Minibinder variants against a bacterial DUF6194 domain-containing protein

A loop phenylalanine, next to an aspartate and close to a tyrosine, marked the site on this bacterial DUF6194 domain-containing protein. A 64-residue minibinder laid its helix against that ring and its strands along neighboring parts of the target. All structures and changes in binding came from computer prediction, with nothing measured at the bench.

Target: MRPDDGPGAGDTFFIYDPERDLPDNKQMPFATIVTKDYGDFDNLSKLDRDGVYRLNIGVSRETFRTLFPTDTEHDFAAFDTLMPHPVYAPQSWVSVLNPSEPTFESAKPLLAEAYQRAARRVN

Starting binder: MKKVLREAEKRGFKFRLVRVEDELGDYAVHEATRPDGSVSAWRYPATDNLDLAFEEFIKLWFKR

The predicted pose of the binder on its target:
Amino acid sequence: MRPDDGPGAGDTFFIYDPERDLPDNKQMPFATIVTKDYGDFDNLSKLDRDGVYRLNIGVSRETFRTLFPTDTEHDFAAFDTLMPHPVYAPQSWVSVLNPSEPTFESAKPLLAEAYQRAARRVN
Amino acid sequence: MKKVLREAEKRGFKFRLVRVEDELGDYAVHEATRPDGSVSAWRYPATDNLDLAFEEFIKLWFKR
Repeated sequence: MRPDDGPGAGDTFFIYDPERDLPDNKQMPFATIVTKDYGDFDNLSKLDRDGVYRLNIGVSRETFRTLFPTDTEHDFAAFDTLMPHPVYAPQSWVSVLNPSEPTFESAKPLLAEAYQRAARRVN
Repeated sequence: MKKVLREAEKRGFKFRLVRVEDELGDYAVHEATRPDGSVSAWRYPATDNLDLAFEEFIKLWFKR
């Protein structure tokens, strides 16, 4: 889904809804592509630069801990680097800016997990 | 569970921030009712920073 207006305008929301029957208030995305800062709320990745985007993925707590077992500092504006989501890490979201092809290949298992988790919750 | 956490009106719009906990998880719904009565909703992961989220999401409605 790519909205035309509102806070998510221009972003992409990946929603598991194969029968297209979930009500609007239950269409939670499992992944997003964000192309702009959200004011002071989400601005550490500096997405207001031309051509910059952030792929965000909602993974399990166990997967998140495996990827990031310690609290380390991250350059949230760095490209091609998988890291905790600057805002939603407490909800086990991870992010990567402008991933290269190899980095995106390494992210595909995370996307598959997020998709499967969303599908199980609907079933 | 569904709980309205914040409400505001600006420039004829009515905004609500709603916390939802259901089979899809724990998330925040930002609702907007336009002056013509039409309603849209945006779903994001839950956050403890509700005042800042609400304020900044409203600003995005009026940003070009």

Each candidate was built from and compared with the template, the best design up to that point. Residues belong to the binder unless assigned to the target.

1. W42Y/L60H changed a strand tryptophan lying along target P3, D5, G6, P7 and G8, and a helix leucine touching target P7, K36 and Y38. The candidate came out behind in the prediction. It had no reliable placement, but a smaller ring and a more polar helix residue may have covered the target's proline less well.

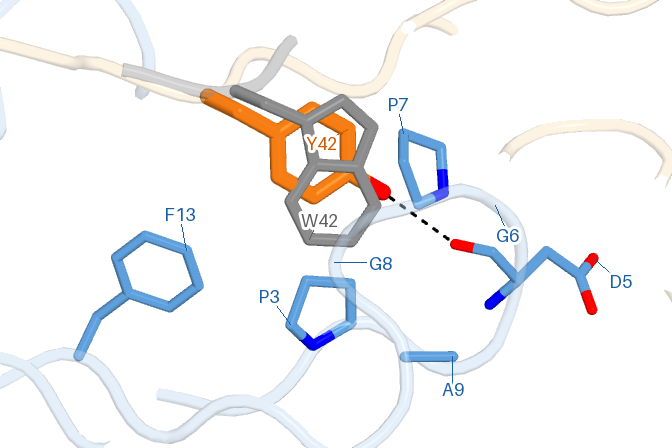
W42Y, with the old side chain gray, the new one orange, and target residues including P3, D5, P7 and F13 blue. Throughout, dashed lines are the polar contacts of just the one model drawn; a bond that most other predictions lack is treated as absent in the text.

2. L24V/E56L shortened a loop leucine touching target K26 and M28, and replaced a helix glutamate resting on target G39, D40 and F41. Predicted binding was greatly reduced, and the new contacts were uncertain. Although E56 sat near the like charge of target D40, its hydrogen bond to that residue's backbone may have outweighed the repulsion.

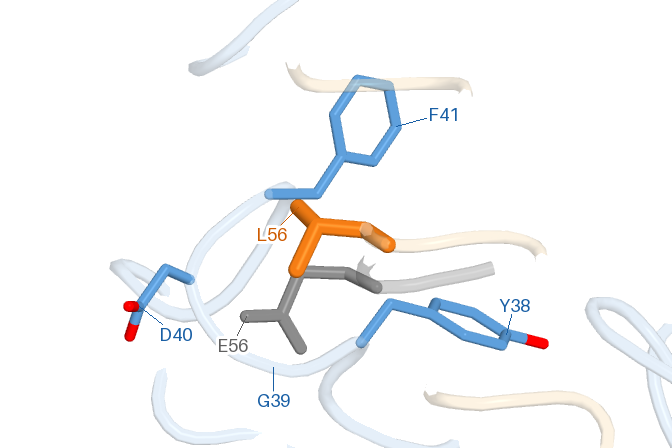
E56L beside target Y38, G39, D40 and F41.

3. P45F/L52I altered a strand proline nestled among target M28, Y88, Q91 and W93, and a helix leucine against target D40 and F41. The pair was computed to be unfavorable. No dependable arrangement emerged; phenylalanine was possibly too bulky for the proline's niche.

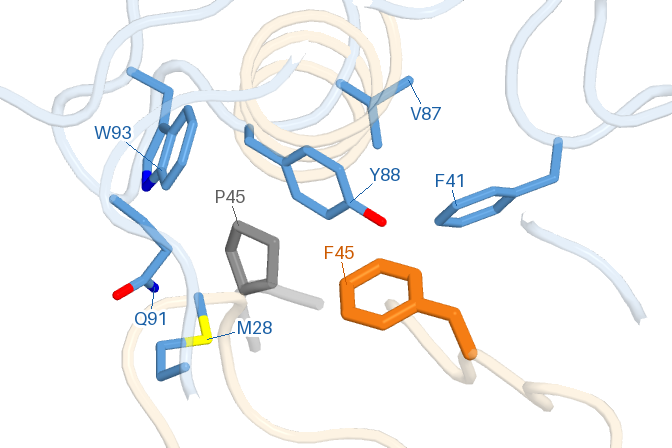
P45F overlaid on the template's pose, near target M28, Y88, Q91 and W93.

4. Y27K/K63Y removed a strand tyrosine that leaned on target M28 and hydrogen-bonded to the backbone of target N25; loop residue K63 had no lasting partner. This candidate fell far behind in the prediction, with its position unresolved. Lysine probably made a poor substitute for a flat ring against methionine.

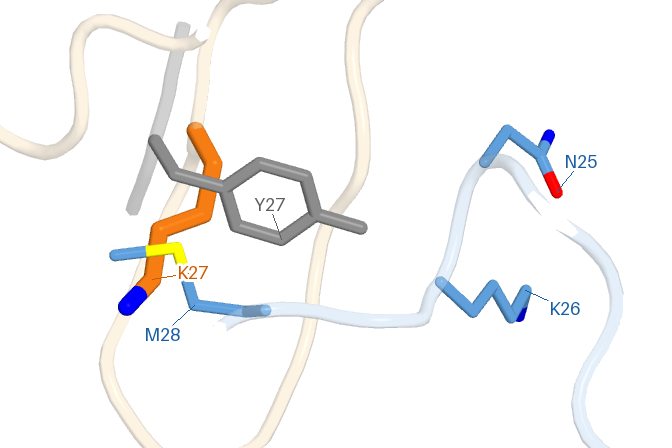
Y27K overlaid on the template's pose, near target N25, K26 and M28.

5. Y27F/A53L took the hydroxyl off the same tyrosine and enlarged a helix alanine facing target F41. The mutations were predicted to be very harmful. Without a trustworthy complex, a lost hydrogen bond and crowding at target F41 both remained plausible causes.

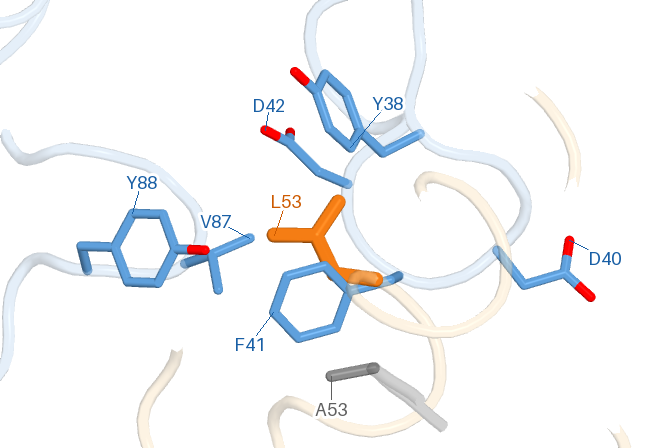
A53L overlaid on the template's pose, near target Y38, F41 and Y88.

6. E23Q/V29R neutralized a loop glutamate salt-bridged to target K26 and put arginine at a strand position lacking regular contact. Predicted binding dropped sharply, and the binder found no clear orientation. Both mutations made it more positive, which may have been unwelcome near that lysine.

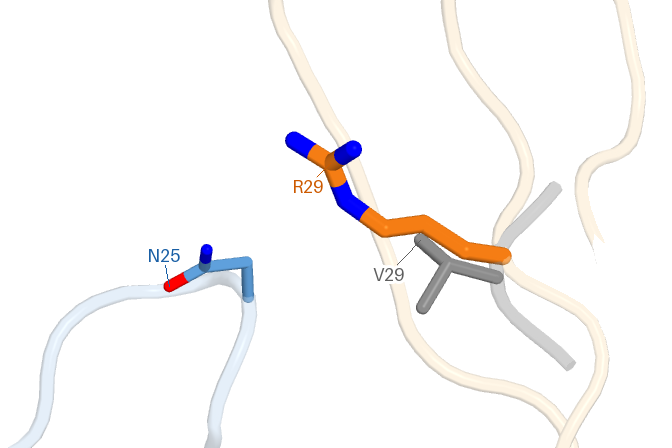
V29R overlaid on the template's pose, next to target N25.

7. Y27R/E56M replaced the residues hydrogen-bonded to the backbones of target N25 and D40, respectively. The combination was computed to be strongly unfavorable. New contacts could not be assigned, though the loss of an aromatic ring or of a carboxylate's hydrogen bond could account for it.

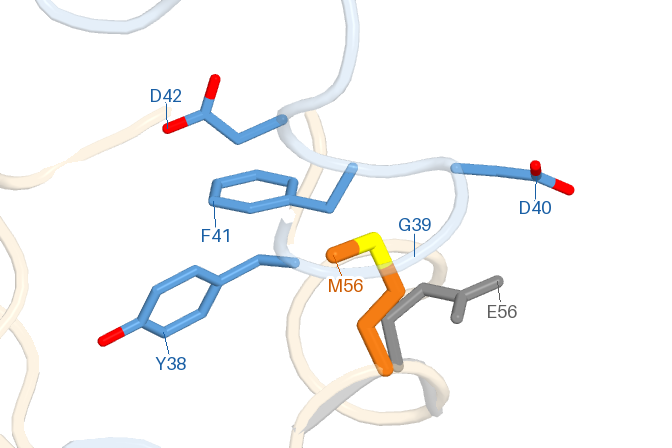
E56M overlaid on the template's pose, near target G39, D40 and F41.

8. K2E/R43N reversed the charge of a strand lysine with no stable contact, and shortened a strand arginine that touched target D24, N25, Q27 and M28 and hydrogen-bonded to that aspartate's backbone. The candidate came out ahead in the prediction and became the template. E2 took over from E23 the salt bridge to target K26, while N43 hydrogen-bonded to the backbones of target D24 and Q27. V29 reached target N25 and A41 met target D24 and N25, although L24 left target M28. Less positive charge and less bulk probably let the strands approach this loop.

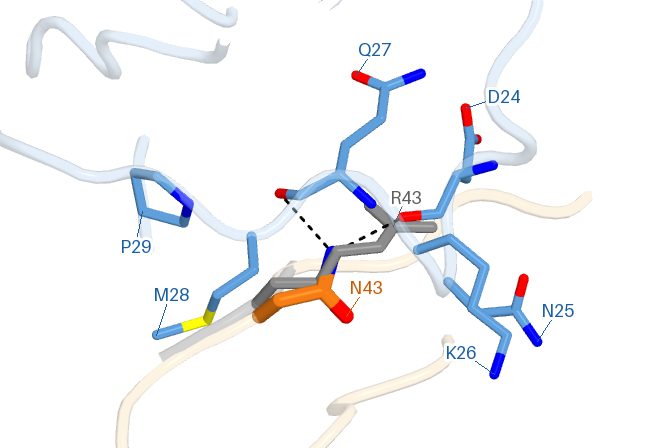
R43N against the target loop from D24 to P29.

9. D22N/D26V removed two strand carboxylates: D22 formed a salt bridge with target K26 in the new template, and D26 grazed target Q91. Predicted binding was improved, and both mutations were carried forward. N22 only brushed target K26, and V26 had no persistent partner. E2 traded its salt bridge for a hydrogen bond to target N25, whose backbone also bonded to Y27. These shifts did not clearly explain the gain.

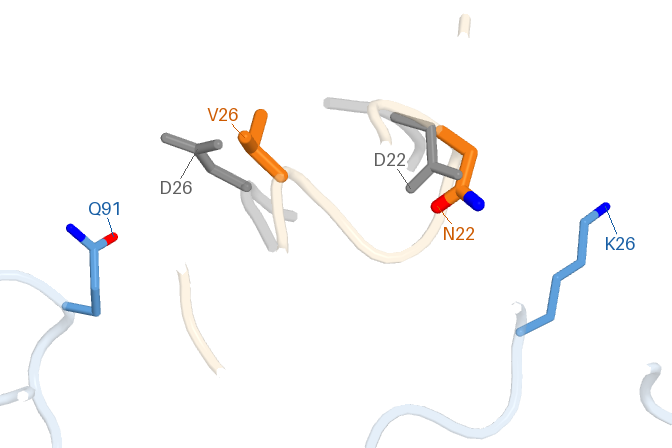
D22N/D26V with target K26 and Q91.

10. W42Y/N43P changed the tryptophan along the target's P3 to G8 stretch and the asparagine bonded to the backbones of target D24 and Q27. The prediction put this candidate far behind, without a credible binding mode. Proline lacks a backbone NH and may have distorted the strand, while tyrosine offered less surface than tryptophan.

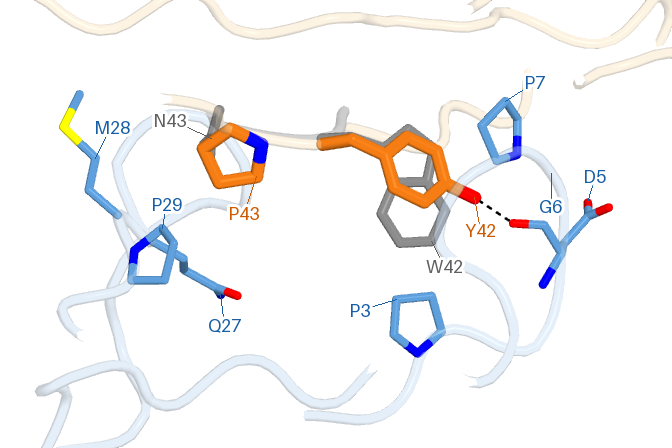
W42Y/N43P with target residues including D5, P7, Q27 and M28.

11. L52K/L60M exchanged two helix leucines, the first against target D40 and F41, the second against target P7, K36 and Y38. Together the mutations were predicted to be very harmful. Both new side chains kept those partners, and Y44 gained target Y88, so the contacts left the result unexplained. Longer, more flexible chains perhaps fitted less snugly.

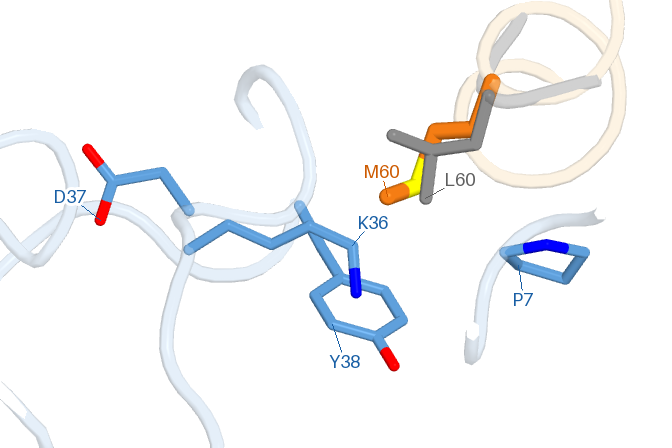
L60M near target P7, K36, D37 and Y38.

12. S40K/N43A replaced a strand serine that skimmed target D24 and trimmed the asparagine lying against target N25, Q27 and M28. Predicted binding was greatly improved, making this the template. K40 formed a salt bridge with target D24, and A43 touched only target M28, as V20 now also did. E2 returned to target K26, while the hydrogen bonds from E2 and Y27 to target N25 disappeared. The new charge pair and a compact nonpolar residue beside methionine probably outweighed the lost hydrogen bonds, though their shares could not be separated.

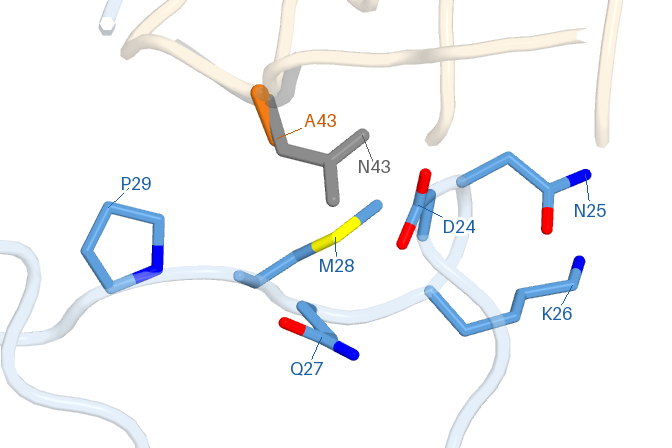
N43A against the target loop from D24 to P29.

13. E2F/A46L replaced the glutamate paired with target K26 and enlarged a loop alanine at the fringe of target Y88 and Q91. The change was computed to be highly unfavorable, leaving the complex ill-defined. Phenylalanine could not form the salt bridge, and leucine may have crowded the niche around P45.

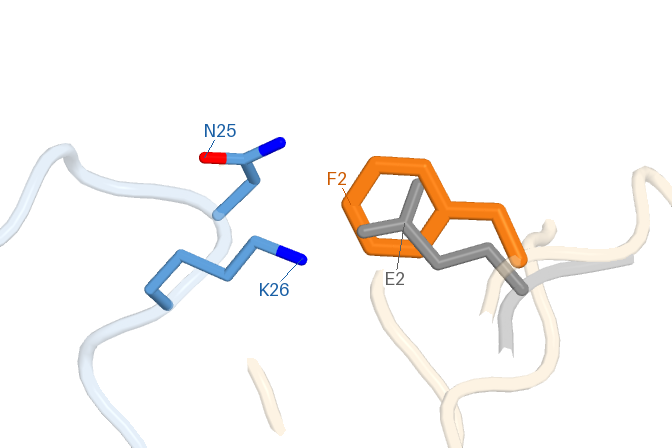
E2F overlaid on the template's pose, near target N25 and K26.

14. Y27V/N49A shrank the tyrosine, by then resting on target M28 and hydrogen-bonded to the backbone of target P29, and a loop asparagine in light contact with target F41. A large reduction in predicted binding followed. The geometry was uncertain, but valine lacked both ring and hydroxyl, consistent with a need for the whole tyrosine.

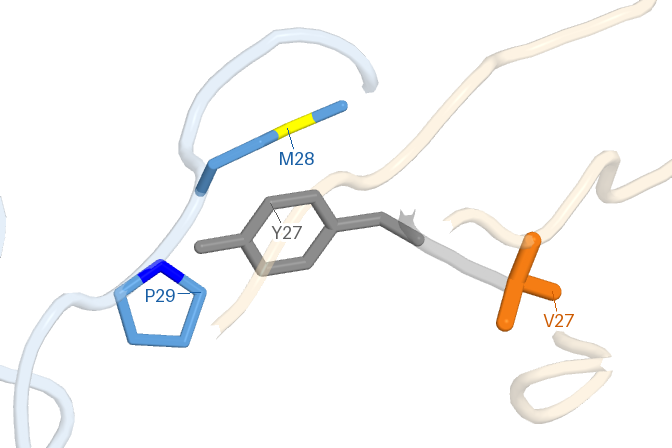
Y27V overlaid on the template's pose, near target M28 and P29.

15. E2Y/L24E changed the partner of target K26 and the loop leucine, which now lay against A118 and R121 of a target helix. This candidate came out far behind in the prediction and could not be placed with confidence. Any attraction between E24 and the target's arginines apparently failed to make up for the salt bridge and nonpolar packing removed.

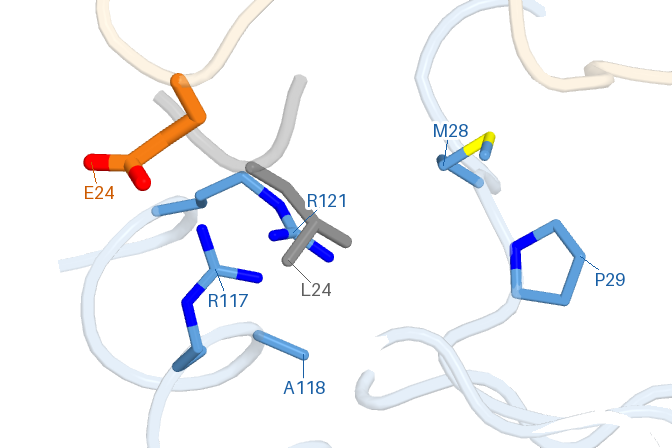
L24E near target M28, P29, R117, A118 and R121.

16. F57W/L60Q altered two helix residues covering target P7 and Y38, with F57 also touching target F41. The pair was predicted to be severely harmful. W57 retained only target P7, while Q60 touched target P7, K36 and Y38. The E2 salt bridge vanished, as did a hydrogen bond from W42 to the backbone of target D5. Tryptophan probably fitted the aromatic cluster poorly, and glutamine made it more polar.

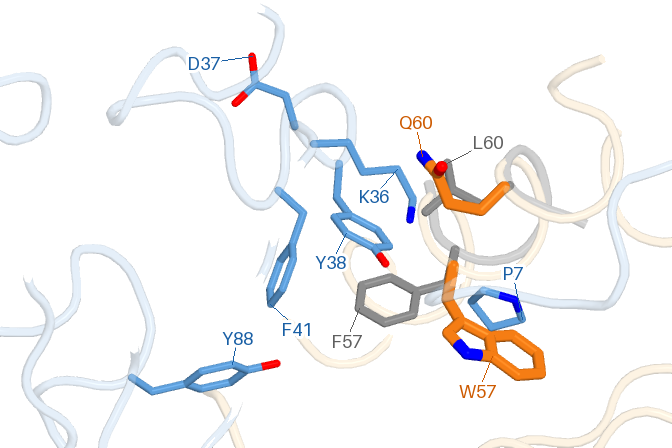
F57W/L60Q among target residues including P7, K36, Y38 and F41.

Candidate 12 was the best overall. It carried K2E/D22N/D26V/S40K/R43A and came out far ahead of the start in the prediction, with a confidently modelled interface.

Final binder: MEKVLREAEKRGFKFRLVRVENELGVYAVHEATRPDGSVKAWAYPATDNLDLAFEEFIKLWFKR

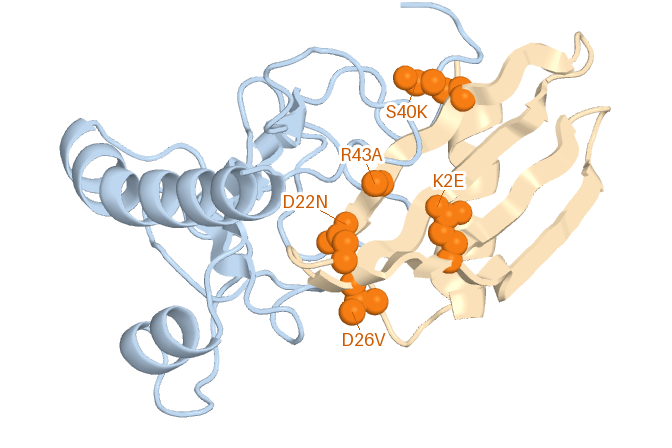
The whole final complex, with the target pale blue, the binder pale orange, and side chains differing from the start as orange spheres.

The predictions favored an aromatic and nonpolar core: W42 and W61 around target P7, Y44 on target F13 and Y38, compact P45 against target Y88 and W93, and L52, A53, F57 and L60 across target F41, Y38 and P7. They also favored Y27 and a small A43 beside target M28, E56 at the backbone of target D40, and complementary charges, with K40 facing target D24 and E2 facing target K26.

Because mutations came in pairs, conclusions about single positions remained inferences. The predictions argued against replacing Y27, W42, E56 or the interface leucines, adding bulk at binder positions 45, 46, 53 or 57, putting proline at position 43, and making the surface near target K26 more positive.